Q: The target is a calponin-homology (CH) domain-containing protein from Euteleostomi.

Target sequence: MIYTDWANHYLAKSGCPRLIKDLTQDIADGVLLAEIIQIIANEKVEDINSCPRSQSQMIENVDACLSFLEARGVNVQGLSSEEIWNGNLKTILGLFFNLSRYKQQQQQQQQYYQSLLELQQQVTHQATGAATTSHHKTQDMQSRSSIQ

Starting minibinder sequence: SEEDEGETEEEVMARAKRQYAAQGDLFMEILRSEDLSDEELLRLVRRFHEALDRLYEESLAALERARRRQ

Predicted complex (target, then binder):
């Protein structure tokens, strides 16, 4: 399934002992979904029951995940927690498409801030020592490789 | 779009955010309005991820151009 490897990449990097085997089945109780979201957002998702025992507890978990994402500008409009619990492929793909879009935008913003930091380091380096021409440089070459 | 005629880095980031949102909205609109098979859904998802990848690369290029002007 298209998002299984993508989500498992983050779960594995965070040290989560649970991985996705079947996307629609494994996210239905909202627990693993909350784990994925917490890793992506680097923030705790509140009000998750880690051991849900009923349909309503599982749906409440999914609702908490959707509310968390909506508050952070992720488009979850029209996504039903009951449909996610039921393993509805269309709804789950809509959720993961927008979650992956959110992550990609996050990565672009991080790249932007990283290049600002590298530019600031370059200015500081030039102010304390001999200036260097960086005509063949990339932004990566502006990093703190002050190997002069 | 890779157009950035005089865009600041902040303006490029804001435009990219809108472009990503527009792709997400279009995807969801198609999901709502069409009765797609599972196979058609998976192909649609792949097509939109290819579009997002292109937007990402174009945005990186626009940021680099804006940085050179500033």
């Amino acid at each position: 399934m298209i998002y299984t490897d993508w989500a498992n990449h983050y779960l594995a990097k965070s040290g989560c002992p649970r991985l996705i085997k079947d996307l629609t089945q494994d996210i239905a109780d909202g627990v693993l979904l909350a784990e994925i979201i917490q890793i992506i957002a680097n923030e705790k998702v509140e009000d998750i029951n880690s051991c849900p025992r009923s349909q309503s507890q599982m749906i409440e978990n999914v609702d908490a995940c959707l509310s968390f994402l909506e508050a952070r500008g992720v488009n979850v409009q029209g996504l039903s927690s009951e449909e996610i619990w039921n393993g509805n492929l269309k709804t789950i793909l809509g959720l993961f498409f927008n979650l992956s879009r959110y992550k990609q935008q996050q990565q672009q913003q991080q790249q932007y801030y990283q290049s600002l930091l590298e530019l600031q380091q370059q200015v500081t380096h030039q102010a304390t020592g001999a200036a260097t021409t960086s005509h063949h440089k990339t932004q990566d070459m502006q990093s703190r490789s002050s190997i002069q | 779009s890779e157009e950035d005629e005089g865009e600041t880095e902040e303006e490029v980031m804001a435009r990219a955010k809108r472009q990503y949102a527009a792709q997400g909205d279009l995807f969801m609109e198609i999901l709502r309005s069409e009765d797609l098979s599972d196979e058609e859904l998976l192909r649609l998802v792949r097509r939109f991820h290819e579009a997002l990848d292109r937007l990402y690369e174009e945005s990186l290029a626009a940021l680099e151009r804006a940085r050179r002007r500033q």

A: All structures and outcomes discussed here are computed predictions, not measurements.

Q: Round 1 is L31V/D53E. The binder's L31, in its first helix, rests against target K90 and shares a backbone hydrogen bond with it, while D53, in the second helix, grazes target Q104. What happens?

A: The pair ranks lower, so the starting design remains the reference, the best so far. Both new residues keep the old contacts, but elsewhere the hydrogen bonds to target N75 and Y3 disappear, as does packing against target L79. Neither replacement can be singled out as the cause.

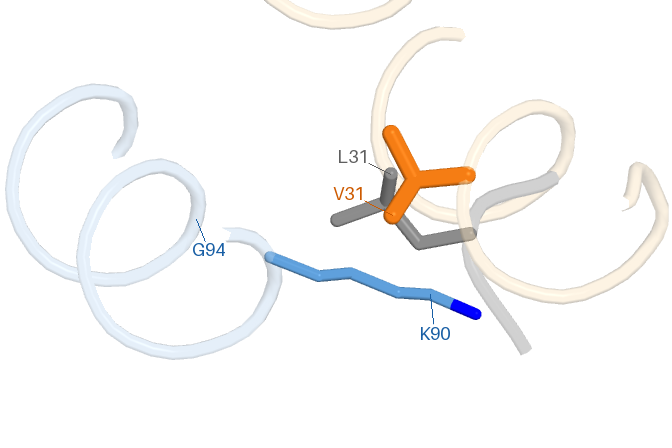
L31V beside target K90 and G94, with the old side chain in gray, the new one in orange and target residues in blue. Only one of the repeated predictions is pictured each time, with dashes for its possible hydrogen bonds; a bond that most other predictions lack is treated as absent in the text.

Q: Round 2 is L41M, in the second helix, where the leucine lies against target K90. How does it compare?

A: It ranks about the same and is not kept. Methionine contacts target L89 as well as K90, and binder R67 gains a hydrogen bond to target S115. One flexible hydrophobic side chain seems able to stand in for another here.

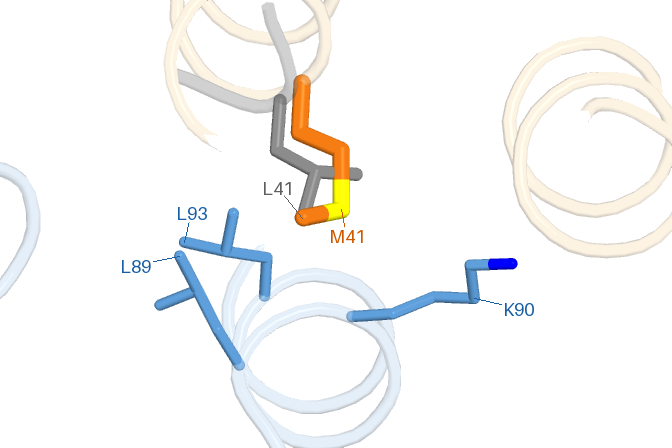
L41M with target L89, K90 and L93.

Q: Round 3 is Y56N, further along that helix. The tyrosine leans on target Q108.

A: This is predicted to improve binding and becomes the reference. Asparagine only brushes target Q108 and Q111, and some first-helix contacts are lost, but binder R67 now reaches target L119. Removing the bulky ring may let this end of the helix settle against the target.

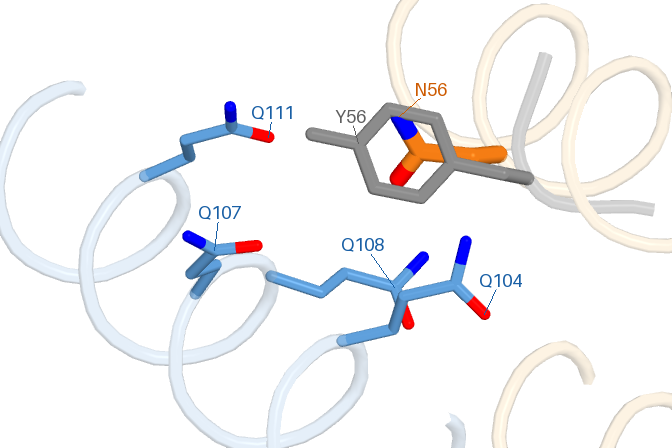
Y56N among target Q104, Q107, Q108 and Q111.

Q: What about E10W in round 4? The glutamate, early in the first helix, has only slight contact with target Y112.

A: It is expected to hurt and is dropped. Tryptophan makes no more of Y112 than glutamate does, and binder L42 loses target L93. The large ring apparently finds no surface to bury itself against.

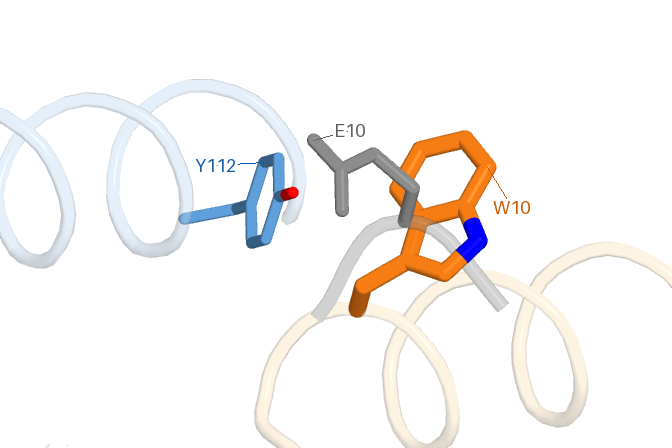
E10W near target Y112.

Q: Round 5 is L42D. This second-helix leucine sits against target I2 and L93.

A: The design ranks far lower and is discarded. No reliable bound arrangement emerges, so there are no new contacts to read. The likely problem is a charge forced against hydrophobic side chains, where it would give up water without finding a partner.

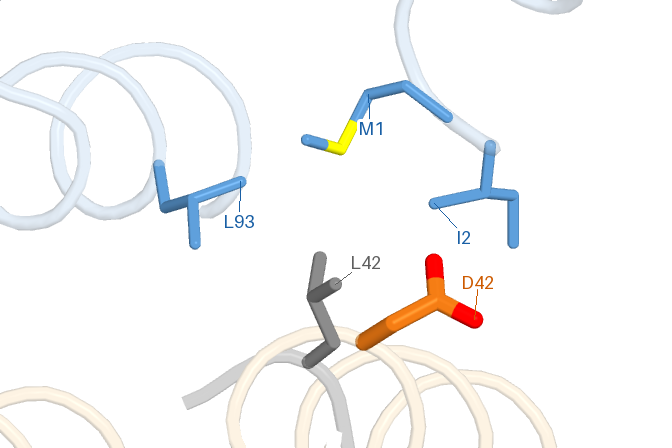
L42D with target M1, I2 and L93.

Q: Round 6 tries A21P in the first helix, where alanine skims target R101.

A: It is a poorer predicted binder, and alanine stays. Proline skims R101 too, so the contacts do not explain the drop. Because proline cannot donate a backbone hydrogen bond, it may disturb the helix.

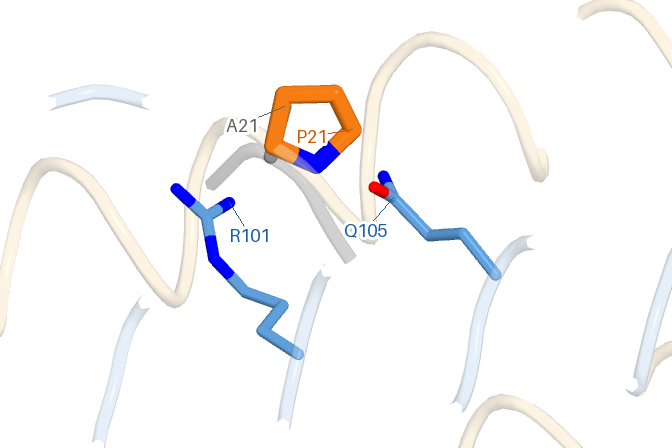
A21P near target R101 and Q105.

Q: Round 7 combines Y20R/F48Y. Binder Y20, in the first helix, lies along target Q104 and Q108 and has a backbone hydrogen bond with target R101. Binder F48, in the second, meets target F97.

A: Together they are predicted to impair binding severely and are rejected. The binder repositions, and arginine only grazes the two glutamines. The new tyrosine still meets F97, but binder L42 loses target L93, and binder H49 trades target Y3 and F97 for I2. Losing the ring at position 20 is a plausible cause, though the added hydroxyl at 48 could also matter.

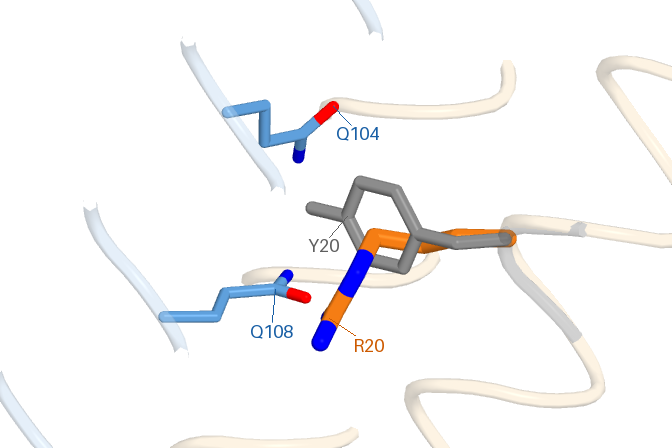
Y20R with target Q104 and Q108, the old binder overlaid on the new pose.

Q: Round 8 is H49F. The histidine, in the middle of the second helix, hydrogen-bonds to target Y3 and nestles against both Y3 and F97.

A: It ranks much lower, so histidine stays. Phenylalanine contacts target I2, Y3 and W6, giving up F97 and the hydrogen bond. Despite some gains elsewhere, binder L42, V45 and L63 each lose a contact. The polar ring of histidine probably sets an alignment that a purely hydrophobic ring cannot hold.

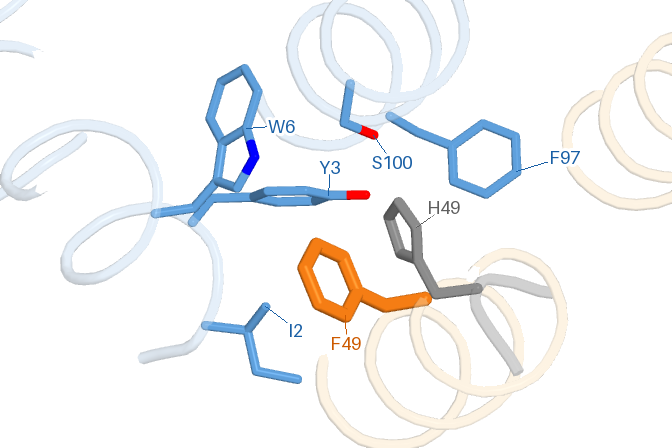
H49F amid target I2, Y3, W6, F97 and S100.

Q: Round 9 is A16G/D53E. Binder A16, in the first helix, lightly touches target Q108, and D53 in this reference hydrogen-bonds to target Q104.

A: The pair is expected to hurt and is not carried forward. Glycine has no lasting contact, glutamate merely brushes Q104, and binder H49 loses target Y3. Glycine may loosen the helix, or glutamate may be too long for the hydrogen bond. D53E has now appeared in two lower-ranking designs, but never alone.

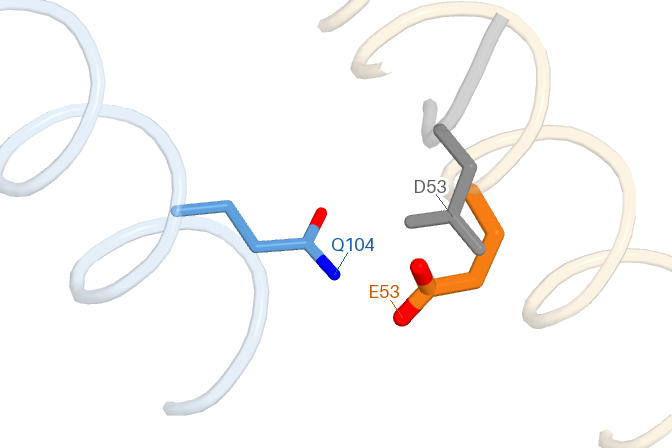
D53E beside target Q104.

Q: Round 10 is R67H, near the end of the second helix. Arginine forms a salt bridge with target E118 and lies against target L119.

A: This is a better predicted binder and becomes the reference. The salt bridge goes, but histidine fits against target L116, L119 and Q120. Binder E9 also gains target L116, and binder S59 and L60 gain target Y112. A compact ring may suit this leucine-rich surface better than a long charged chain, whose exposed salt bridge may be worth little.

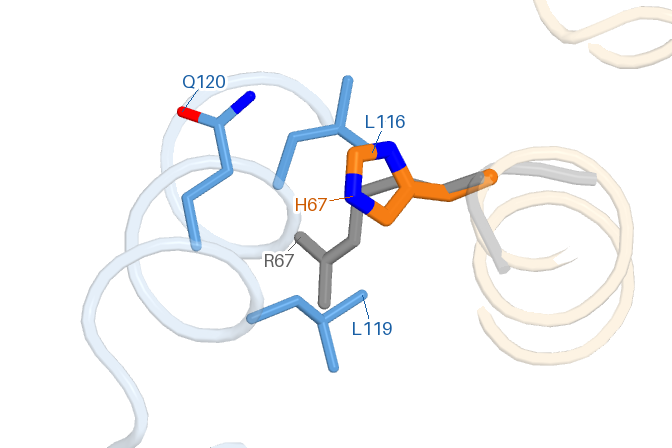
R67H with target L116, L119 and Q120, the old binder overlaid on the new pose.

Q: Round 11 pairs F27V/D53Q. Binder F27, in the first helix, rests on target F97, while D53 now touches target S145 and hydrogen-bonds to target Q148.

A: The design ranks far lower and is set aside. Valine still reaches F97, but glutamine finds no consistent partner. Packing is also lost between binder Y20, L42 and H49 and target Q108, I2 and F97, respectively. The smaller side chain at 27 may support the interface less well, though this round cannot separate that from the change at 53.

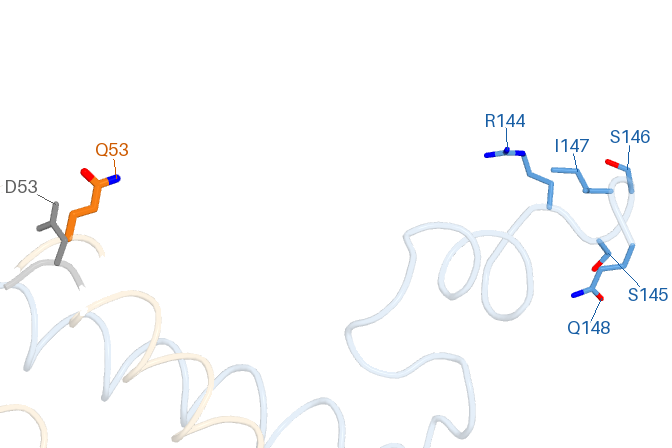
D53Q near target R144, S145, S146, I147 and Q148.

Q: Round 12 is Q23L/L52Q. Binder Q23, in the first helix, has no regular contact with the target, and L52, in the second, lies against target F97 and R101.

A: The pair is expected to help, and both replacements enter the reference. Leucine at 23 likewise stays clear of the target. Glutamine at 52 keeps both contacts and adds a hydrogen bond to R101, which suits a spot where an aromatic surface meets a charged group. That bond is a plausible source of the gain, but neither replacement is tested alone.

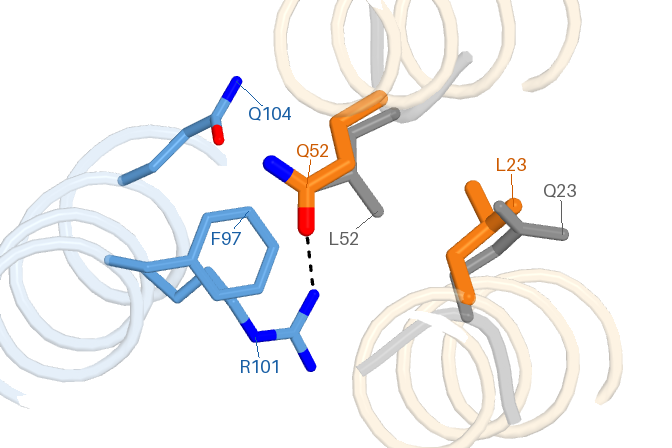
L52Q and Q23L, with target F97, R101 and Q104.

Q: Round 13 is F27L alone, again at the phenylalanine facing target F97.

A: It is a much poorer predicted binder, so phenylalanine stays. Leucine still touches F97 and binder M28 gains target G94, but binder Y20 loses its packing against target R101 and Q104 and its hydrogen bond to Q104. As with valine, being hydrophobic seems insufficient. The ring's size and shape may hold the first helix in position.

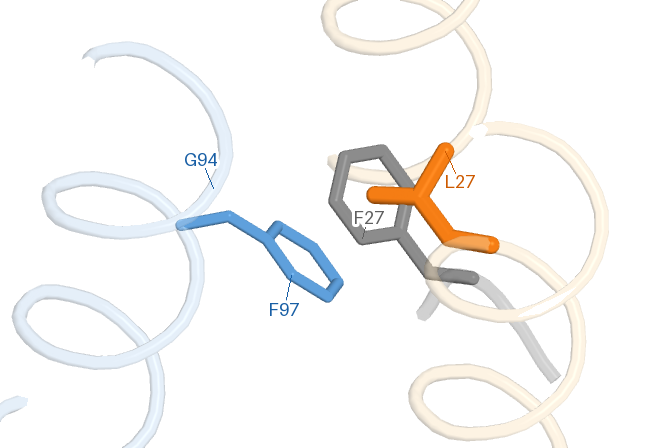
F27L with target G94 and F97.

Q: Round 14 is L41A, at the leucine lying against target K90.

A: Predicted binding is essentially unchanged, and the reference stands. Alanine only grazes target K90 and L93, binder L31 loses its backbone hydrogen bond to K90, and binder M28 gains target G94. With methionine also neutral, this side chain probably contributes little.

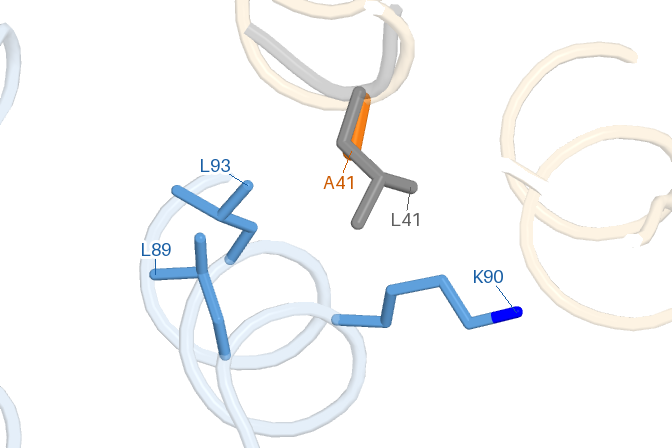
L41A with target L89, K90 and L93.

Q: Round 15 is D53N. In the present reference, the aspartate hydrogen-bonds to target Q104.

A: It is predicted to impair binding and is not kept. Asparagine makes that hydrogen bond too, so the contacts offer no explanation. The negative charge may matter, perhaps together with aspartate's short length, since the designs carrying glutamate or glutamine here also rank lower, albeit with other replacements.

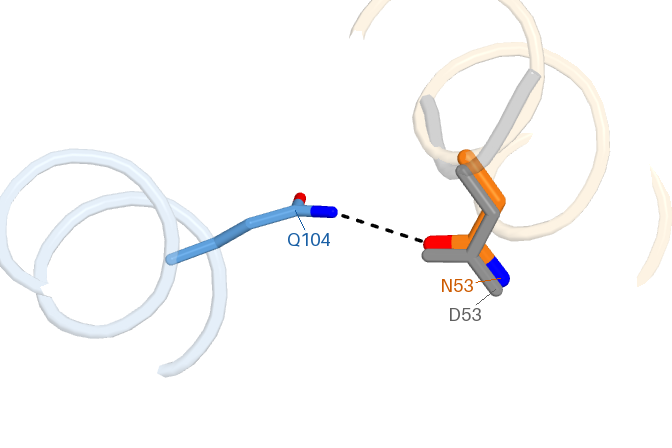
D53N beside target Q104.

Q: Round 16 is Y20N/H49L. Binder Y20 lies along target R101, Q104, Q105 and Q108, with a hydrogen bond to Q104 and a backbone one to R101. Binder H49 hydrogen-bonds to target Y3 and touches Y3, F97 and I147.

A: This ranks far lower and is rejected. Asparagine retains only the backbone bond, and leucine contacts target I2 and F97 but loses Y3. Binder Q52 also loses its packing against target F97 and R101. Both changes remove a ring that can pack and hydrogen-bond, so either or both may be responsible.

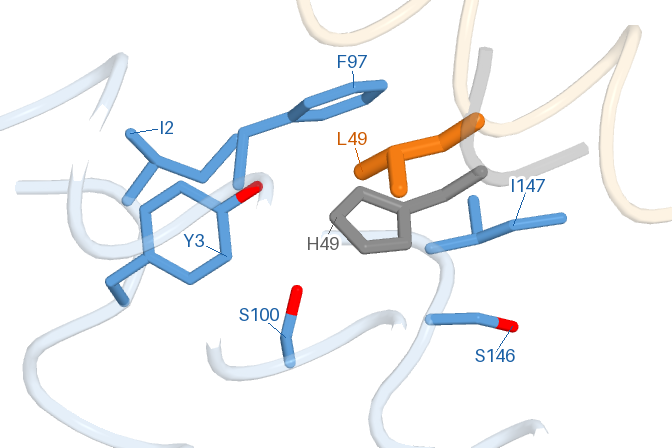
H49L amid target I2, Y3, F97, S100, S146 and I147.

Q: Which design is best overall?

A: The round 12 design, which carries Q23L/L52Q/Y56N/R67H. It ranks far higher than the start, and its interface is predicted with confidence.

Final sequence: SEEDEGETEEEVMARAKRQYAALGDLFMEILRSEDLSDEELLRLVRRFHEAQDRLNEESLAALERAHRRQ

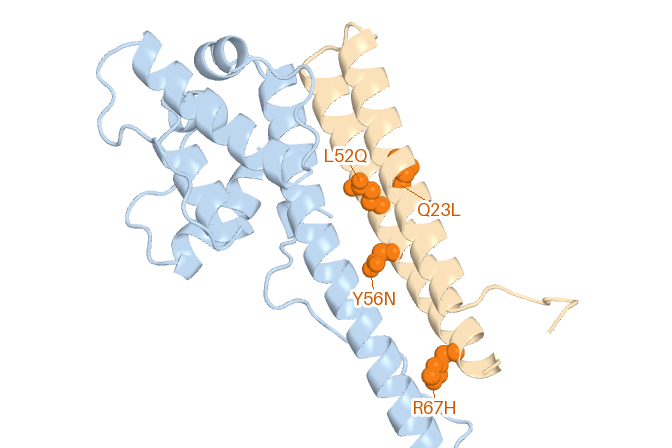
The final complex, with the target in pale blue, the binder in pale orange and the side chains that differ from the start as orange spheres.

Q: What does this target want from a binder?

A: The predictions favor hydrophobic cover for the patch formed by target M1, I2, Y3, L93 and F97, supplied by binder F27, L42, V45 and F48. Single replacements point to an aromatic ring at 27, a nonpolar side chain at 42 and a histidine at 49 that can both pack and hydrogen-bond with target Y3.

Along target R101, Q104 and Q108, they favor side chains capable of hydrogen bonding: tyrosine at 20, glutamine at 52 and aspartate at 53, though the evidence for the first two comes from paired replacements. Further along, a small asparagine at 56 and a histidine at 67 appear to let the second helix lie against target Q111, Y112, L116 and L119. Position 41 tolerates both methionine and alanine.

The predictions argue against a negative charge at 42, a smaller aliphatic side chain at 27, a purely hydrophobic one at 49, a neutral amide at 53, proline at 21 and tryptophan at 10.